# Side-chain changes in a minibinder against a bacterial RloB-like protein

Target, a bacterial RloB-like protein: MSKMRKEYDPNKVTRRKRKPIIYIICEGKETETLYFKHFRSRNCLVDIIPISSKHKAAEHLVKHAKSLISQADYYPKDGDQLWCVFDCDDNKDSELQAAVLYAEKHGYKIAYSNPAFEYWYLLHFEKRNGYLKDSAAVIDILKSKGYLENYGKSVDVFEELQGHQAEAVQYAKERVERLSRDQVAVLCRDSNPVTTVYELVEFLNSKRI

Starting minibinder, 77 residues: MVNIEDLSSSQREFEISARLRKALRVFNEVLDSGTPIPNAEEMISMFNSIDDGLEEPDAIEQLEELEEMVREAKENQ

The predicted pose of the binder on its target:
């Protein structure tokens, strides 16, 4: 019988602790995933995983999110979250409501922008409560006023935005509060303009300690 | 099986992260069983390095190597 020494423990290692995972499922715009990647840092209390869905319809995006995480870790009891980021775009109110119902059924969170995600960028440079036709109209303003002159689908704009984030959060919140007082639902076509992206941004910033 | 070369950058990072976490679960199960893993410290360093560099061009190659090491550790269980 061989007597082994117990002086050495081969499995005495310091394990990497699991952080909660925040999945951010975006439409097919690379600018959105590039933007959310900037919230990663060594001192972040969560792992941030932005991913492009390539689905433009809100309900399809939310359903695709479920398919994506079916093959990945997703333990909401351990703090994992899934955020669906989508625009009003060409979605009908019924399609937006179908997306909301599906997300609520599965405990997913929504960050909505009307007309489009670029309205969140615009709020970094000016307060804007007037109607905005579509993404192209918002992009035209960002470029023609010199706010984001080089804006494009693959352009990283985070540095130009970062110094103005507190203002953008304030403006977005004030607009949401105004819609609430007027009894106008956010997740619909009539909320133009609105964004709730500030909720996700505030959450991610709260984890950067 | 998804071909990682056909994925956008964000989809590639998602796939790498998902596979890395699956490998980590198996690795921790082997550790919890008390099975010796002679290169456990090296493997932990690899988990950390890949997680910190999901966007790096060689992240998938490092992941595949680590997955094989995890499979071997499990087979010794």
């Amino acid at each position: 019988m061989s007597k082994m020494r117990k002086e050495y423990d081969p499995n005495k290692v310091t394990r990497r602790k699991r952080k909660p995972i925040i999945y951010i499922i975006c439409e097919g715009k690379e600018t959105e995933t590039l933007y959310f990647k900037h919230f990663r840092s060594r001192n972040c209390l969560v792992d941030i995983i932005p991913i492009s869905s390539k689905h433009k319809a809100a309900e399809h995006l939310v359903k695709h999110a479920k398919s994506l995480i079916s093959q990945a870790d997703y333990y909401p009891k351990d703090g994992d979250q899934l955020w669906c980021v989508f625009d009003c775009d060409d979605n009908k109110d019924s399609e937006l409501q179908a997306a909301v119902l599906y997300a609520e059924k599965h405990g997913y969170k929504i960050a909505y922008s009307n007309p489009a995600f670029e309205y969140w960028y615009l709020l970094h440079f000016e307060k804007r409560n007037g109607y905005l036709k579509d993404s192209a109209a918002v992009i035209d303003i960002l470029k023609s006023k010199g706010y984001l002159e080089n804006y494009g689908k693959s352009v990283d704009v985070f540095e130009e935005l970062q110094g103005h984030q507190a203002e953008a959060v304030q403006y977005a919140k004030e607009r949401v509060e105004r819609l609430s007082r007027d009894q106008v639902a956010v997740l619909c076509r009539d909320s133009n303009p609105v964004t709730t992206v500030y909720e996700l941004v505030e959450f991610l910033n709260s984890k950067r300690i | 099986m998804v071909n990682i070369e056909d994925l956008s950058s964000s989809q590639r990072e998602f796939e790498i992260s998902a596979r890395l976490r699956k490998a980590l679960r198996v690795f921790n199960e082997v550790l919890d069983s008390g099975t010796p893993i002679p290169n456990a410290e090296e493997m932990i360093s690899m988990f950390n390095s890949i997680d910190d560099g999901l966007e790096e061009p060689d992240a998938i190659e490092q992941l595949e190597e680590l997955e094989e090491m995890v499979r071997e550790a499990k087979e010794n269980q």

Binder helix 1 lies across a hydrophobic patch formed by target Y23, I49, I51, L68 and A72. Nearby are the target's basic K37 and R40 and acidic D47 and D73. The end of helix 1, the following loop and helix 2 meet a target loop running from P10 to R16.

All structures and binding outcomes here come from computation, and none has been measured. Each mutant is built on and compared with the working design, the best sequence so far.

## R25D and D51V

Binder R25 forms a salt bridge with target D73, while binder D51 pairs with target R16 close to target D47. The mutant is predicted to be strongly deleterious and is dropped. It has no reliable modelled pose. Repulsion between D25 and target D73 is plausible, but the two changes cannot be separated.

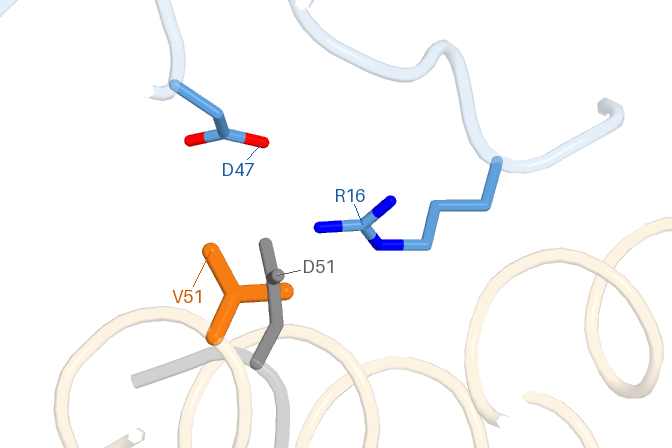
D51V beside target R16 and D47, with the old side chain gray, the new one orange and target residues blue. The close-ups each come from a single predicted structure, whose polar contacts are dashed; only those that persist from model to model count as bonds in the text.

## Q11V and A18L

In helix 1, Q11 rests on target I51 and A18 grazes target A72. The pair is predicted to be neutral and is not kept. L18 packs against target A72, but V11 only brushes target S52 and binder R21 stops packing against target D73. The gains and losses may cancel.

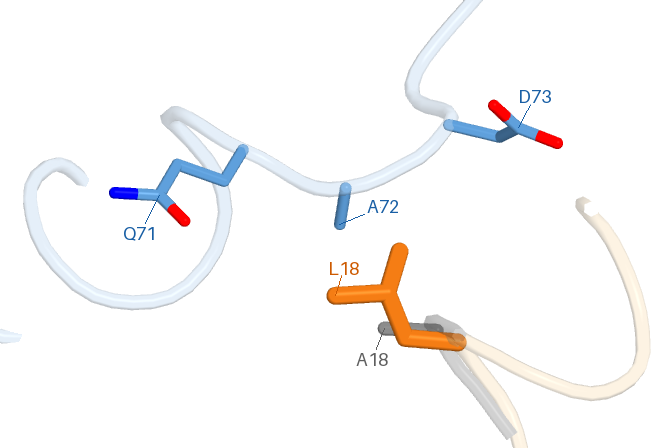
A18L with target Q71, A72 and D73.

## I44S and D51Q

In helix 2, I44 lies against target V13, and D51 pairs with target R16 near the like-charged target D47. This mutant is predicted to be strongly beneficial and becomes the working design. S44 hydrogen-bonds to target R16, including a backbone bond, and Q51 packs against target D47. The new bonds and the relief of acid–acid repulsion could both contribute.

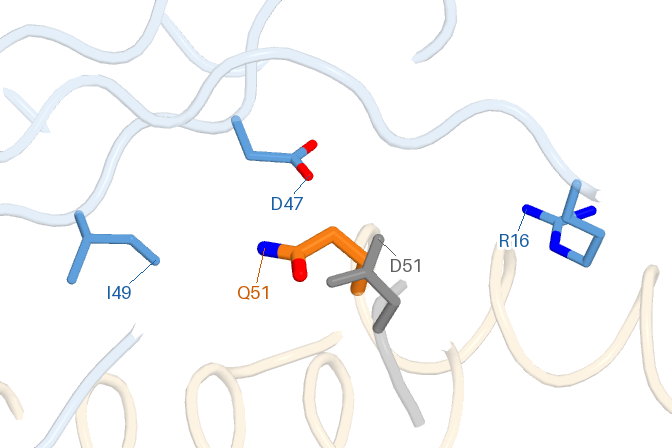
D51Q with target R16, D47 and I49.

## E13Y and D32F

Binder E13 forms salt bridges with target K37 and R40, and D32, at the far end of helix 1, pairs with target R15. Replacing both is predicted to be very harmful, so the working design stands. No dependable pose emerges. Aromatic rings cannot supply the lost negative charges, which probably matters at one or both sites.

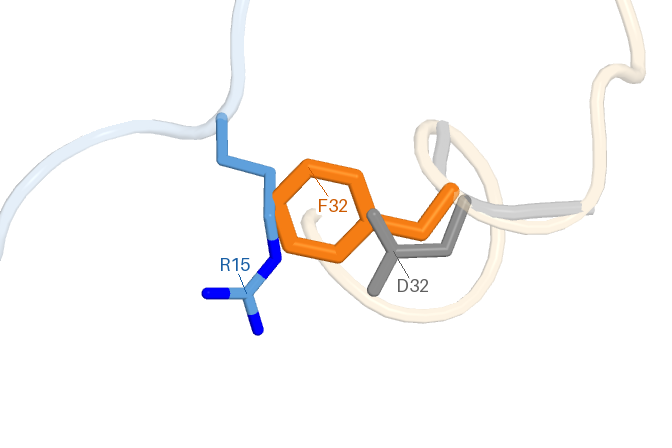
D32F near target R15, with the mutant laid onto the earlier design's pose.

## L24E and N48D

L24 in helix 1 packs against target R16, and N48 in helix 2 hydrogen-bonds to the same arginine. The changes are predicted to be beneficial, and both are carried forward. Each new acid forms a salt bridge with target R16, and E24 retains the packing. Better charge pairing is the likely reason, though neither change is tested alone.

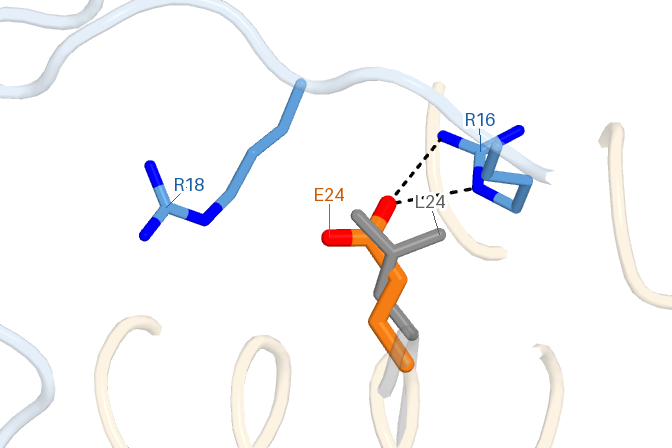
L24E with target R16 and R18.

## Q11Y and P36H

Binder Q11 now only skims target S52 and K54, while P36 in the binder loop rests on target P10. The outcome is predicted to be neutral, and neither change stays. Y11 packs against target I51 and L68 and hydrogen-bonds to target H64, while H36 bonds to target N11. Lost packing on target P10 and T33 may offset these additions.

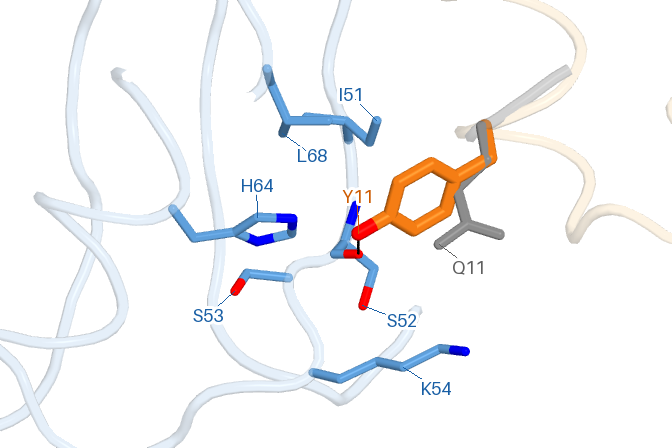
Q11Y with target I51, S52, K54, H64 and L68.

## E13K and I37M

Binder E13 pairs with target K37 and R40, and loop residue I37 holds target N11 through packing and a backbone hydrogen bond. The mutant is predicted to be strongly deleterious and is set aside. M37 preserves the contacts with target N11, whereas K13 loses the salt bridges and puts a positive charge beside target R40. Charge reversal is the likelier cause, even though binder E55 picks up a bridge to that arginine.

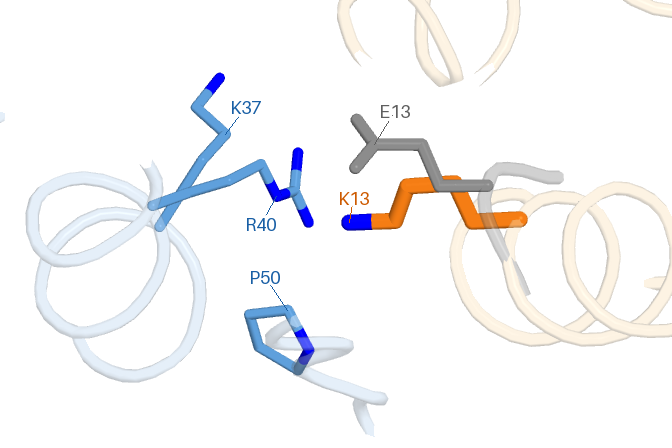
E13K with target K37, R40 and P50.

## R21V and N28D

In helix 1, R21 touches target R18, I21 and D73 and bonds to the backbone of target K19. Binder N28 lies against target R15 and R16, bonding to the latter's backbone. Together the changes are predicted to be very harmful and are discarded.

V21 touches only target D73, and D28 scarcely reaches target R15. Binder F27, L31 and S44 also lose contacts with the target loop. This suggests a loosened hold on that loop, without establishing which change is responsible.

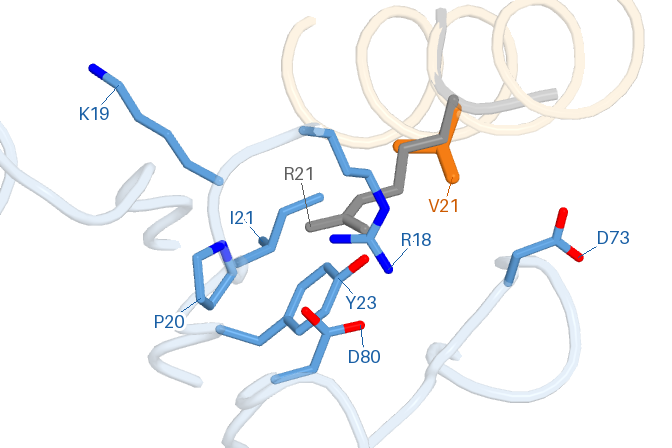
R21V with target R18, K19, I21 and D73.

## I37L

Binder I37 packs against target N11 and makes a backbone hydrogen bond with it. Leucine is predicted to be harmless but brings no gain, so isoleucine stays. L37 has no lasting target contact, and binder L31 leaves target V13. These contacts at the edge of the site appear dispensable.

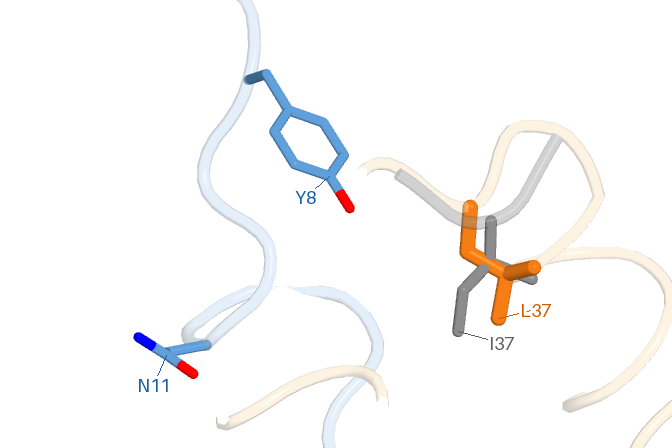
I37L with target Y8 and N11.

## R25Y

R25 in helix 1 forms a salt bridge with target D73. The change is predicted to be neutral and is not adopted. Y25 makes no persistent contact, which suggests that the bridge adds little, as is common for ion pairs exposed to water.

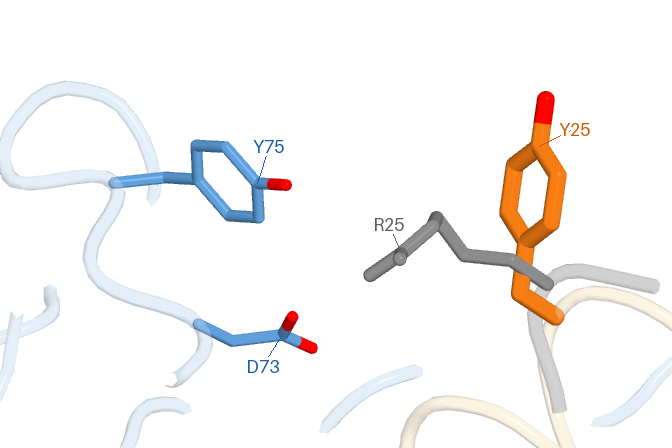
R25Y with target D73 and Y75.

## K22G

K22 in helix 1 hydrogen-bonds to the backbone of target Q71. Removing its side chain is predicted to be harmless, and the working design is unchanged. G22 has no stable contact with the target, so the bond seems to matter little.

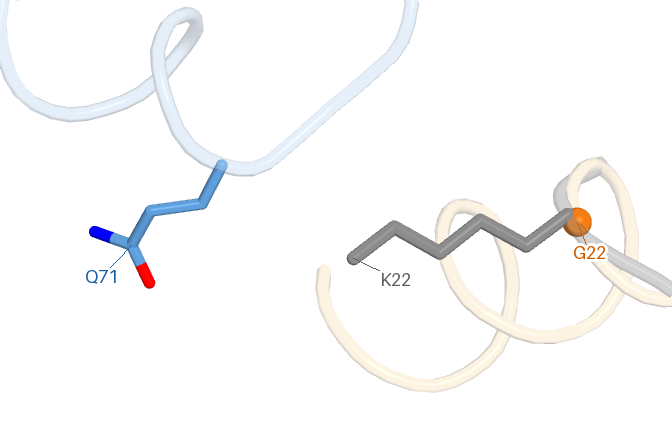
K22G with target Q71.

## F14L

Binder F14 sits in the hydrophobic patch among target Y23, I49, I51, L68 and A72. Leucine is predicted to be deleterious and is not kept. L14 reaches only target Y23 and I51, and binder S10 loses its packing on target T33. The smaller side chain probably underfills the patch.

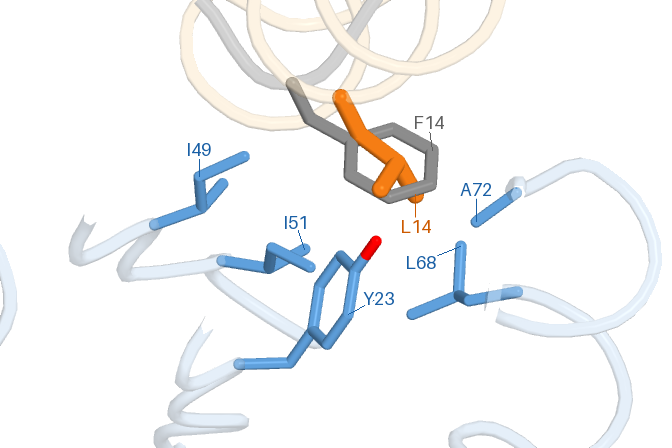
F14L with target Y23, I49, I51, L68 and A72.

## N28E and I37L

Binder N28 touches target R15 and R16 and bonds to the R16 backbone, while binder I37 holds target N11. The combination is predicted to be neutral and is not carried forward. L37 again lets go of the target. E28 keeps the backbone bond and adds a salt bridge to target R15, so it seems an adequate substitute here.

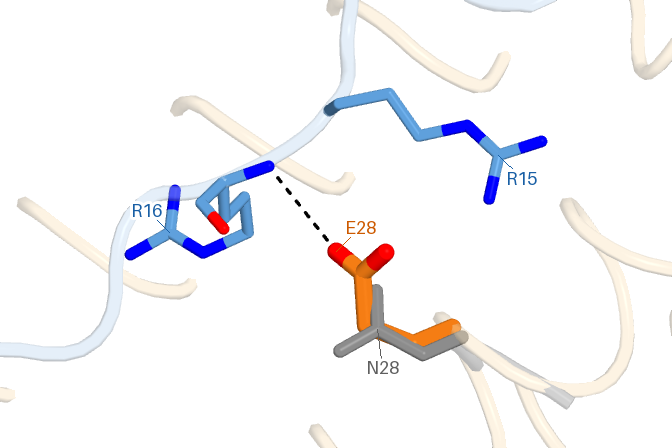
N28E with target R15 and R16.

## F27I and L54M

F27 in helix 1 lies against target R16, and binder loop residue L54 lightly touches target R40 and I49. This pair is predicted to be strongly deleterious and is dropped. M54 remains as marginal as leucine, but I27 loses target R16, and binder T35 and I37 lose their backbone bonds to target N11. Loss of the ring is the likelier cause, since aromatic faces pack well against arginine.

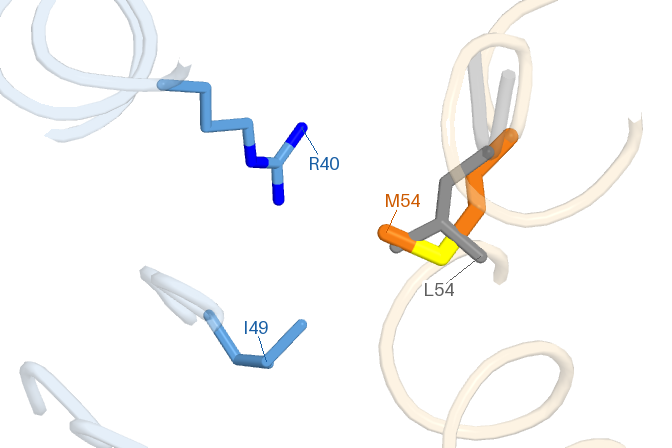
L54M with target R40 and I49.

## F14Y and E41I

Binder F14 fills the hydrophobic patch, and E41 in helix 2 touches target V13. The mutant is predicted to be harmful, leaving the working design in place. Y14 trades target L68 and A72 for target I69 and hydrogen-bonds to target D73 and the target S70 backbone. Binder R25 loses its salt bridge, and I41 packs against target N11 and V13. The hydroxyl may pull the ring out of position, although an effect of I41 cannot be excluded.

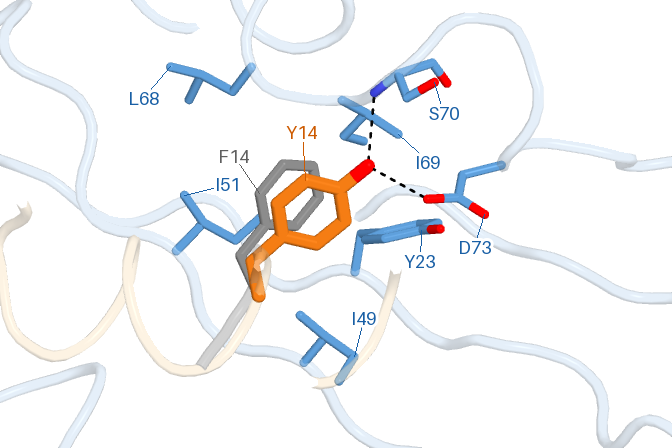
F14Y with target Y23, I49, I51, L68, I69, S70 and D73.

## R21S

Binder R21 packs against target I21, D73 and the like-charged R18, and bonds to the target K19 backbone. Serine is predicted to be helpful and joins the working design. S21 hydrogen-bonds to target D73, and binder R25 gains a bond to target Y75. Removing a positive charge from beside target R18 plausibly outweighs the lost packing.

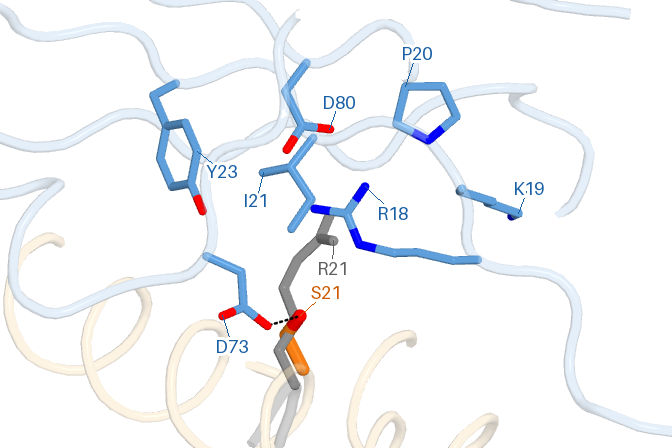
R21S with target R18, K19, I21 and D73.

## F27L and N28E

Binder F27 rests on target R16, and its neighbour N28 contacts target R15 and R16, including the R16 backbone. The mutant is predicted to be very harmful and is not kept. L27 has no sustained contact, E28 only grazes target R15, and binder S21 and R25 lose their hydrogen bonds. Because N28E is tolerated alongside I37L, suspicion falls mainly on the missing ring at position 27.

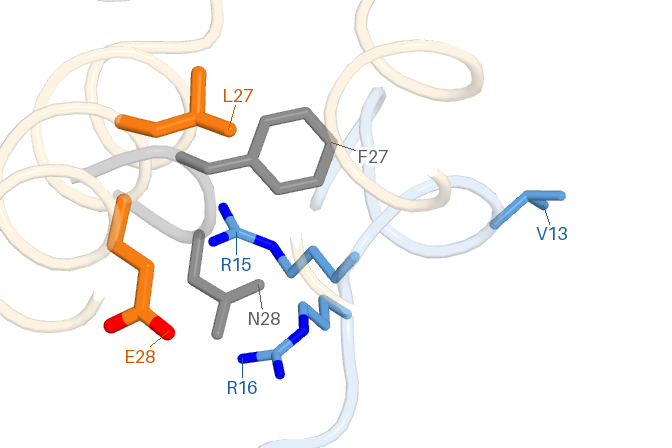
N28E and F27L with target V13, R15 and R16.

## The final design

The best design carries R21S, L24E, I44S, N48D and D51Q, which together are predicted to be strongly beneficial relative to the start. Its interface is modelled with confidence.

Final sequence: MVNIEDLSSSQREFEISARLSKAERVFNEVLDSGTPIPNAEEMSSMFDSIQDGLEEPDAIEQLEELEEMVREAKENQ

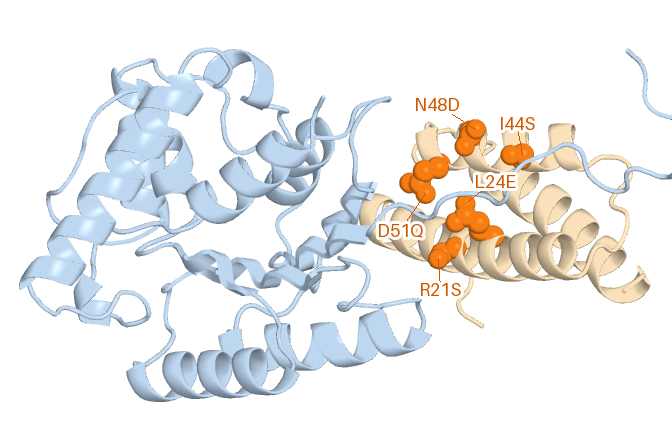
The whole final complex, with the target pale blue, the binder pale orange and side chains that differ from the start as orange spheres.

## What this target wants from a binder

The predictions favor a binder that surrounds target R16, with acids at binder positions 24 and 48, a small hydrogen-bonding residue at 44, phenylalanine at 27, and a polar side chain at 28 that reaches the arginine's backbone. The evidence here comes from paired changes, so individual contributions remain uncertain.

On the hydrophobic patch, they favor phenylalanine at binder position 14 over leucine, and probably over tyrosine. They also favor an acid at 13 facing target K37 and R40, and uncharged polar residues at 21 and 51, near target R18 and D47 respectively. Binder positions 11, 18, 22, 36 and 37 tolerate changes without predicted gain, as does 25 with tyrosine.

The predictions argue against placing like charges together, replacing the ring at 14 or 27 with an aliphatic side chain, and loosening the hold on the target loop around R16.